Antibody design against an FHA domain-containing protein from Thiomonas

Target sequence: MSKILIFLPDAVSHAIALRQPRLHIGRHRHNTIALPDPHVSGVHAVLQQTDGDWWIEDLGSTNGTWLNGKRINASILLPQDTLRIGGCTLRLLPSARENPDKPSRKTNDQFHEALTVPADFGPTDLMRSI

Starting Fv, with heavy (H:) and light (L:) chains each numbered sequentially: VH: QVQLQQSDAELVKPGASVKISCKASGYIITDFAMHWVKQKPEQGLEWIGYIRLSDGKTKYNEKFKGKATLTADKSSSTAYMQLNSLTSEDSAVYFCKMDPEEYWGQGTTLTVSS VL: DIVMTQSQKFMSTSLGNRVSVTCKASQNVVQYLAWFQQKPGQSPKTLIYSGSERQSGVPDRFTGSGSGTDFTLTINNVQSEDLAEYFCQQSVSAPLTFGGGTKLEIK

In silico complex, binder last:
Amino acid sequence: MSKILIFLPDAVSHAIALRQPRLHIGRHRHNTIALPDPHVSGVHAVLQQTDGDWWIEDLGSTNGTWLNGKRINASILLPQDTLRIGGCTLRLLPSARENPDKPSRKTNDQFHEALTVPADFGPTDLMRSI
Amino acid sequence: QVQLQQSDAELVKPGASVKISCKASGYIITDFAMHWVKQKPEQGLEWIGYIRLSDGKTKYNEKFKGKATLTADKSSSTAYMQLNSLTSEDSAVYFCKMDPEEYWGQGTTLTVSS
Amino acid sequence: DIVMTQSQKFMSTSLGNRVSVTCKASQNVVQYLAWFQQKPGQSPKTLIYSGSERQSGVPDRFTGSGSGTDFTLTINNVQSEDLAEYFCQQSVSAPLTFGGGTKLEIK
């Protein structure tokens, strides 16, 4: 079973099992994945499994959803990716029984004109941006 | 299968320093936080802090700032905790714990005796 | 600091019974609550993480429930090997804090 690894701004990493094909992410307590951070929208993003792949979609958030330092609307989420929502960092941990996804992002990636935007967004530097 | 192997028990004199290690084996690729926890005999558990092995970022319980220093060697998947200016209050069992995999080390007993 | 309270310091039960260990947080910890088992002379072992998620290899007779401030570890069909101390811990905010523990005796 796949898990999502969560790094909260002031706290340690957590793993949440992905027991549903669709999980809401946000600050509000009713989200499947609650991120208690003031820079996270009440209902911020959704993580959804489609055709065996995990997808992340921003739901009109105030501060955006960031994948590997780039702002996205929607993208496939791969185990090597670094997802940032507010001050929190998230990473996909695939099931030990699943073959790790081939880490090619060529055809299914979201392309943005800002693909070359320099982002000093590393998982560790942004987690310590205070 | 992940295993956390801590260094052997230590018997030291007051005022000394000690460095306890925690080596992770069987897990090479993923970014981790290594936590350190203190347990005195017949007392509860106290969180000391963590270190993230990928980049060496740390977070400390304020109570242990100046007492404990956390370091890591990413290439060997080993975390270290140095305890300074030891007193009898530092006598305890110290555990490492890996997140998110929820593995615990076997514990390292520290005895500070005059 | 978030104070974690386990009001039951000692509990006694018989084999096959159901017991519930409670944990109360002084502030909302959402789902970021874990349960540990510690047998005498051993390191702690994670039973439950994220409030209700069972760690791999933990028997399904251990269940975690609750969210926010009130959490329960339920042990169904208590076995002799369940003789241990049980701790809750919040990990929503540093410093991470543990409950005082609940010792389970089996008669």

Every structure and binding outcome here was predicted by computation, not measured.

1. The L:Val30 to Gly mutant was predicted to bind about as well as the incumbent, the starting design, and was not kept. In CDR-L1, valine had rested against target Pro36, whereas glycine made no steady contact. That hydrophobic contact appeared dispensable.

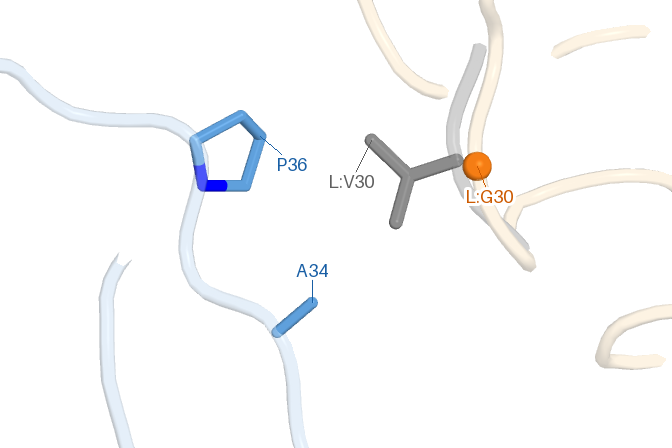
L:Val30 to Gly beside target Ala34 and Pro36, with the old side chain gray, the new one orange and target residues blue. Here and below, any dashes link polar atoms that lie close in one sampled model; the text goes by what most predictions agree on, which may be fewer bonds.

2. With L:Ala94 to Thr and L:Leu96 to Glu in CDR-L3, the modeled complex stayed about as strong, and the incumbent stood. Threonine packed against target Asp10 and hydrogen-bonded to it, where alanine had made a backbone bond. Glutamate only grazed target Val12, leucine's hydrophobic partner. The pose shifted, and H:Tyr50 left target Val12 for Asp10 and Ala11, so gains and losses may have canceled.

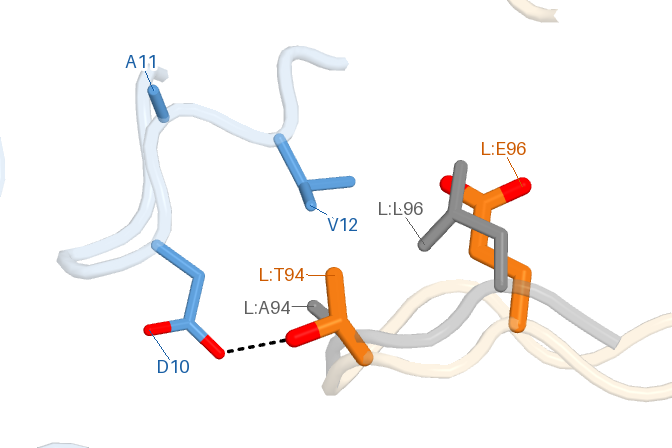
L:Ala94 to Thr and L:Leu96 to Glu near target Asp10, Ala11 and Val12.

3. The binder with H:Pro100 to Tyr and L:Tyr32 to Thr fell far below the incumbent in predicted binding. Proline in CDR-H3 had lain against target Leu5 and Ala15. The CDR-L1 tyrosine had contacted target Leu8, His14 and Pro36 and hydrogen-bonded to the Ala34 backbone. No reliable pose emerged; added bulk at the first site or the missing ring at the second could have been responsible.

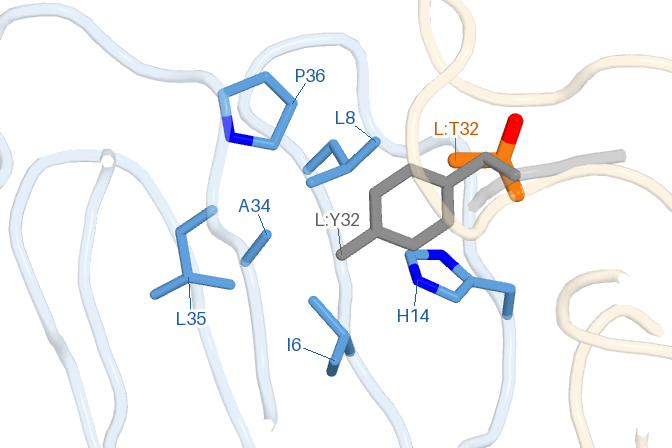
L:Tyr32 to Thr among target Leu8, His14, Ala34 and Pro36.

4. The mutant combining L:Tyr32 to Leu and L:Tyr49 to Thr was expected to bind far less avidly than the incumbent. It too could not be placed with confidence. Framework L:Tyr49 had only brushed target Lys3, Ala15 and Ala17. Losing the more extensive ring contacts of L:Tyr32 was again a plausible cause, though the paired change prevented a firm assignment.

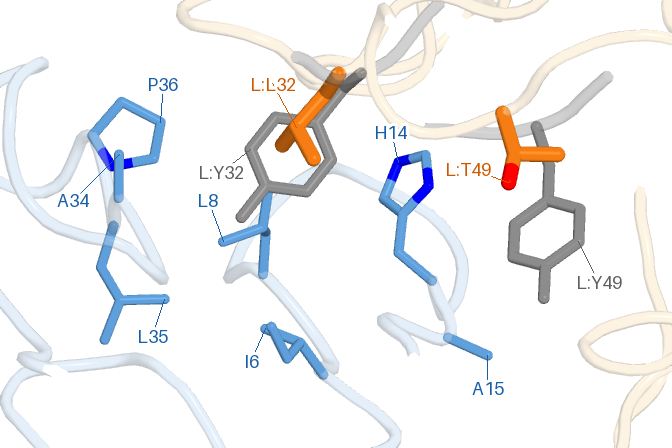
L:Tyr32 to Leu and L:Tyr49 to Thr near target Leu8, His14, Ala15 and Pro36.

5. Owing to H:Asp55 to Ile and L:Val30 to Gly, the complex was predicted to strengthen, and this design became the incumbent. Neither residue at H:55, in CDR-H2, held a steady target contact, and glycine again gave up target Pro36. Nearby, H:Tyr50 and H:Arg52 gained hydrogen bonds to the backbone of target Asp10 and Ala11, respectively, while heavy-chain contacts with target Val12 and Arg91 lapsed. Since glycine alone had been neutral, isoleucine probably helped indirectly, by itself or in combination.

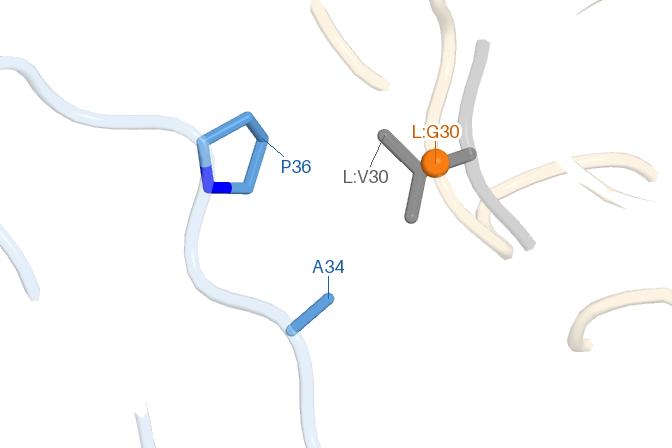
L:Val30 to Gly next to target Ala34 and Pro36.

6. The binder with L:Tyr49 to Ile underperformed the incumbent in the predictions. Tyrosine had skimmed target Lys3 and Ala15, and isoleucine skimmed only Ala15. H:Arg52 lost its bond to target Ala11, although contacts with target Arg91 and Val12 returned. Such faint direct contacts explained little; the framework ring may have supported the neighboring loops.

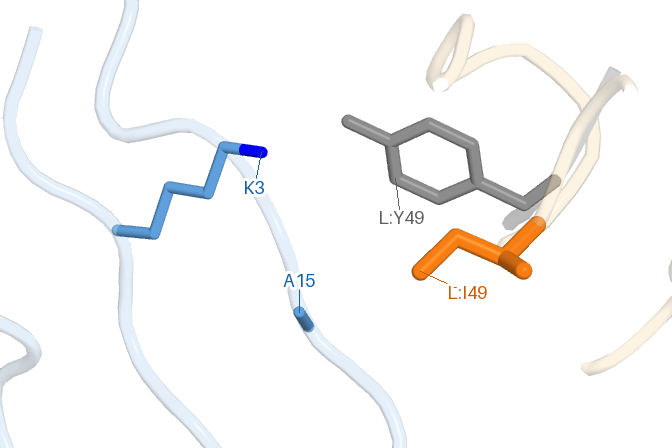
L:Tyr49 to Ile near target Lys3 and Ala15.

7. The H:Asp99 to Ser mutant was predicted to bind less avidly than the incumbent. Both CDR-H3 residues hydrogen-bonded to target Ser13, but with serine, H:Arg52 lost its bond to target Ala11 and L:Val92 parted from target Leu8. The carboxylate may have been the better acceptor, or helped organize the site.

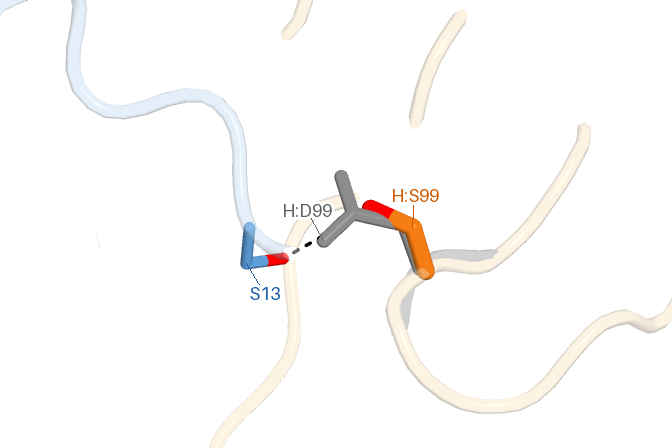
H:Asp99 to Ser at target Ser13, with the old binder superimposed on the new pose.

8. Owing to L:Tyr32 to Phe, the modeled complex strengthened, giving a new incumbent. Removing the hydroxyl cost the hydrogen bond to the target Ala34 backbone, but the ring kept target Leu8, His14 and Pro36 and added Ile6, Ile16 and Leu35. This largely hydrophobic patch apparently preferred an entirely nonpolar ring. Elsewhere, H:Lys59 regained a salt bridge to target Asp10, and L:Ser91 lost a hydrogen bond to target His14.

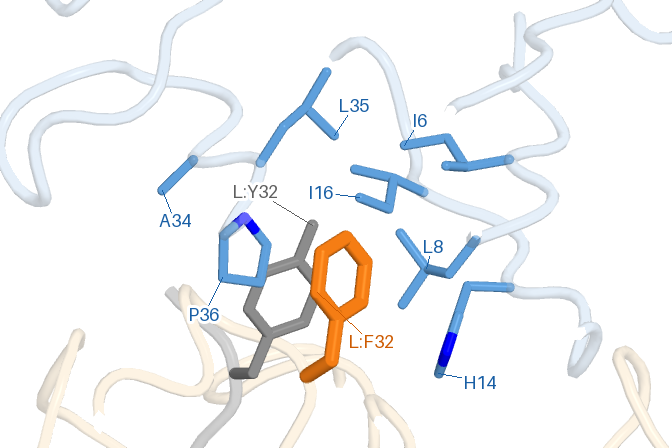
L:Tyr32 to Phe among target Ile6, Leu8, His14, Ile16, Leu35 and Pro36.

9. The binder with H:Asp99 to Trp and L:Glu53 to His was predicted to trail the incumbent by a wide margin. Aspartate had hydrogen-bonded to the side chain and backbone of target Ser13, and the CDR-L2 glutamate had formed a salt bridge with target Arg19. The model found no dependable pose. Tryptophan may have crowded the strand, and histidine lacked the negative charge that complemented arginine.

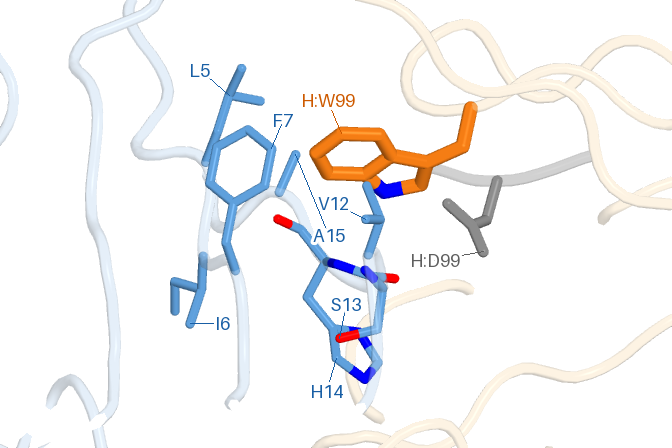
H:Asp99 to Trp near target Val12, Ser13 and His14.

10. The mutant carrying H:Asp31 to Glu and L:Val29 to Ile was expected to bind more avidly than the incumbent, and replaced it. In CDR-H1, aspartate had just reached target Val117, whereas the longer glutamate packed against target Leu115. Both CDR-L1 residues only grazed target Pro36, and L:Phe32 lost target Ile16. Extra reach may have helped, but these small differences did not clearly explain the gain.

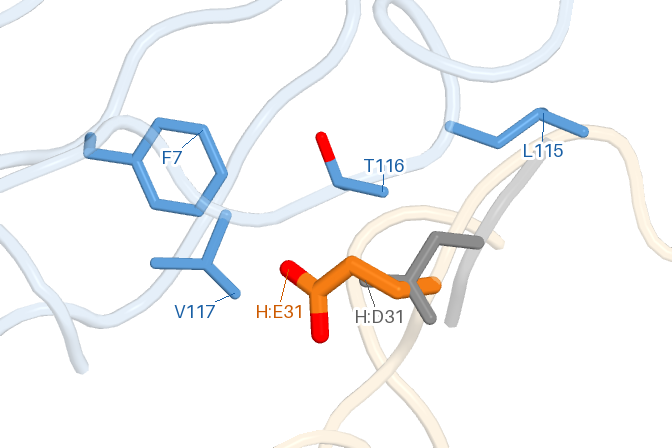
H:Asp31 to Glu near target Phe7, Leu115 and Val117.

11. With H:Ala33 to Tyr, H:Asp99 to Ala and L:Ser50 to Asn, the complex was predicted to weaken greatly. In CDR-H1, tyrosine packed against target Val12 and Ser13, where alanine had made no steady contact. In CDR-L2, asparagine turned a glancing contact into a hydrogen bond to the target Ala15 backbone. However, H:Ala99 and H:Pro100 both lost target Ser13. Removing the aspartate was a likely cost, given round 7, and the tyrosine may also have intruded.

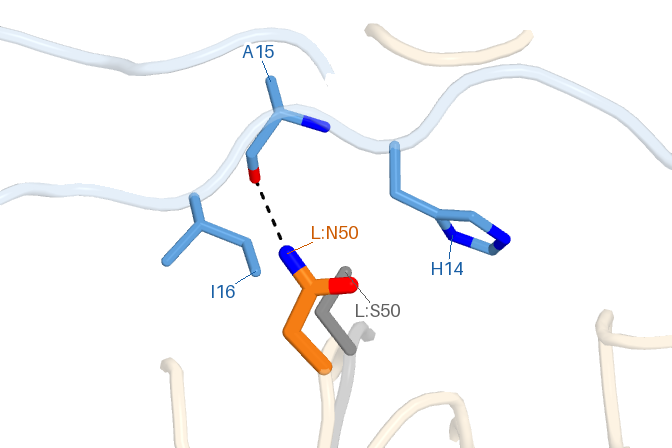
L:Ser50 to Asn beside target His14, Ala15 and Ile16.

12. The binder with H:Ala33 to Tyr, H:His35 to Ile and L:Ser91 to Glu ranked far below the incumbent in predicted binding. Its pose was too uncertain to interpret. H:His35 had only brushed target Val12, while L:Ser91 in CDR-L3 had bonded to target His14 through its backbone. Larger side chains may not have fitted so near this strand, but no single change could be blamed.

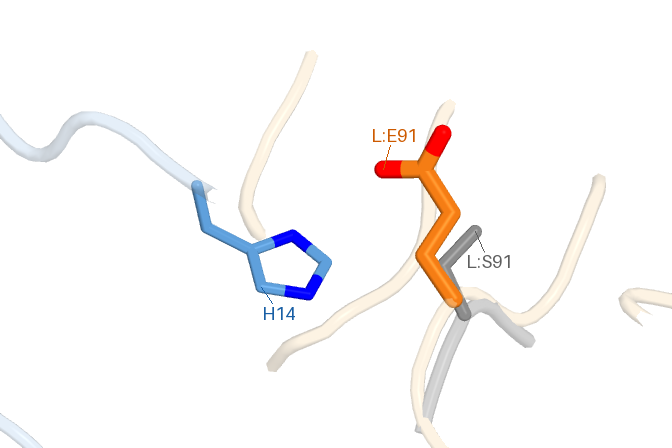
L:Ser91 to Glu at target His14.

13. The mutant with L:Ser50 to Asn, L:Ser93 to Thr and L:Ala94 to Thr was predicted to bind more avidly than the incumbent, and all three changes were carried forward. Asparagine, whose amide can both donate and accept, hydrogen-bonded to target His14 and the Ala15 backbone, which serine had only skimmed. L:Thr93 gave up serine's bond to target Asp10, but L:Thr94 kept its backbone bond to that residue and added a side-chain bond and packing. Better polar pairing plausibly drove the joint gain, which also suggested that asparagine had not been the problem in round 11.

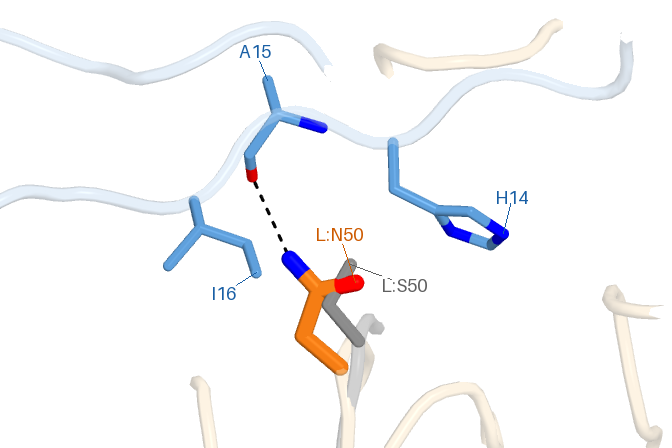
L:Ser50 to Asn alongside target His14, Ala15 and Ile16.

14. Owing to H:Lys59 to Tyr, the modeled complex weakened relative to the incumbent. The CDR-H2 lysine's salt bridge with target Asp10 gave way to packing against target Asp10 and Ala11. H:Tyr50 gained a bond to the target Ala11 backbone, but the new contacts apparently could not replace the charge pairing.

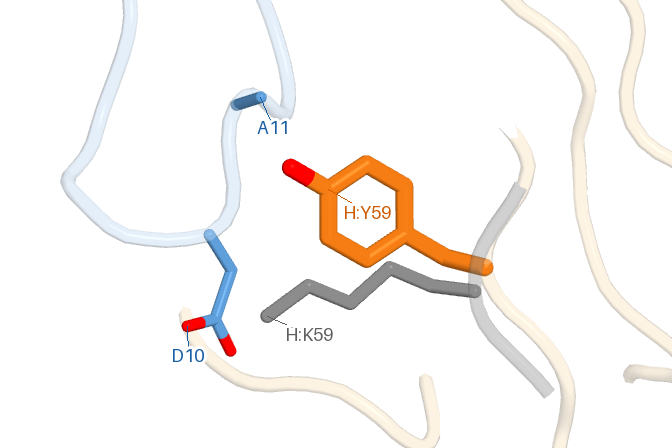
H:Lys59 to Tyr near target Asp10 and Ala11.

15. The binder with L:Phe32 to Tyr and L:Ser91 to Arg was expected to underperform the incumbent by far. Tyrosine restored the bond to the target Ala34 backbone but lost target Ile16 and Leu35, reversing the favorable change of round 8. Arginine kept the backbone bond to target His14 and packed against it, while H:Pro100 lost target Ala15. Crowding around the histidine may have deepened the loss.

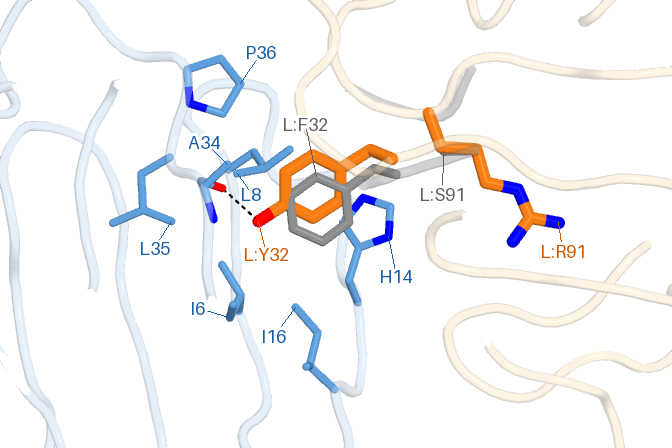
L:Phe32 to Tyr and L:Ser91 to Arg near target Leu8, His14, Ile16 and Leu35, with the old binder superimposed on the new pose.

16. The mutant with H:Ile29 to Thr, H:Arg52 to Met and L:Asn28 to Tyr was predicted to bind less avidly than the incumbent. In CDR-H1, threonine lost isoleucine's contact with target Leu93. Methionine still lay against target Phe7 but could not reproduce arginine's hydrogen bonds to target Ala11 and Ser13. In CDR-L1, tyrosine kept target Pro36 and added packing and backbone bonds with target Arg27 and Arg29. The pose shifted, and CDR-H3 lost its packing against target Ser13, so the heavy-chain losses probably outweighed those additions.

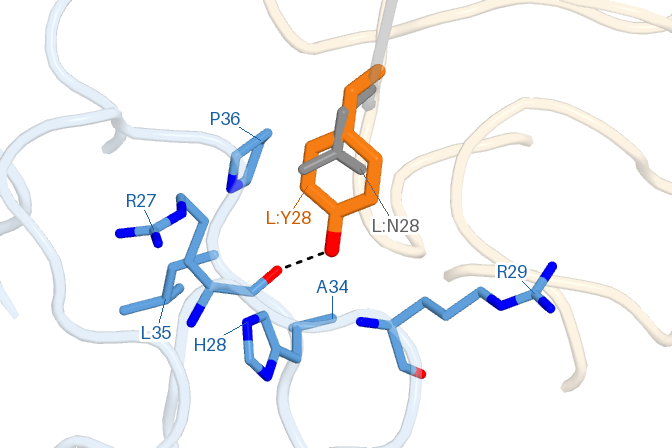
L:Asn28 to Tyr near target Arg27, Arg29 and Pro36.

The round 13 design was the best overall, with a confidently modeled interface and far better predicted binding than the start. It carried H:Asp31 to Glu, H:Asp55 to Ile, L:Val29 to Ile, L:Val30 to Gly, L:Tyr32 to Phe, L:Ser50 to Asn, L:Ser93 to Thr and L:Ala94 to Thr.

Final sequence: VH: QVQLQQSDAELVKPGASVKISCKASGYIITEFAMHWVKQKPEQGLEWIGYIRLSIGKTKYNEKFKGKATLTADKSSSTAYMQLNSLTSEDSAVYFCKMDPEEYWGQGTTLTVSS VL: DIVMTQSQKFMSTSLGNRVSVTCKASQNIGQFLAWFQQKPGQSPKTLIYNGSERQSGVPDRFTGSGSGTDFTLTINNVQSEDLAEYFCQQSVTTPLTFGGGTKLEIK

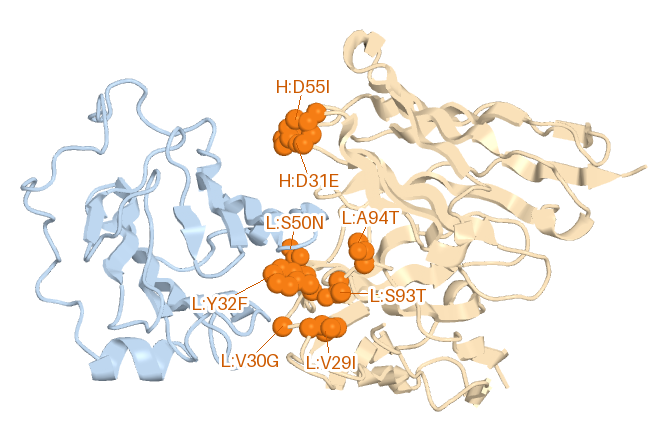
The whole final complex, with the target pale blue, the binder pale orange and the side chains that differ from the start as orange spheres.

For this target, the predictions favored a nonpolar aromatic ring at L:32, against the patch formed by target Leu8, His14, Ile16, Leu35 and Pro36. They also favored polar partners along target Asp10 to Ala15: a positive charge at H:59 for Asp10 and a carboxylate at H:99 for Ser13, each supported by a single change. Less directly, they supported H:Arg52 for target Ala11 and Ser13, L:Asn50 for His14 and Ala15, L:Thr94 for Asp10, and L:Glu53 for Arg19. Tyrosine was preferred to isoleucine at L:49 despite its faint contacts, whereas L:30 needed no side chain.

The predictions argued against trading these polar interactions for packing alone, and against smaller, nonaromatic residues at L:32 or bulky ones at H:33, H:99, H:100 and L:91. The evidence against those smaller and bulkier residues came only from combined changes.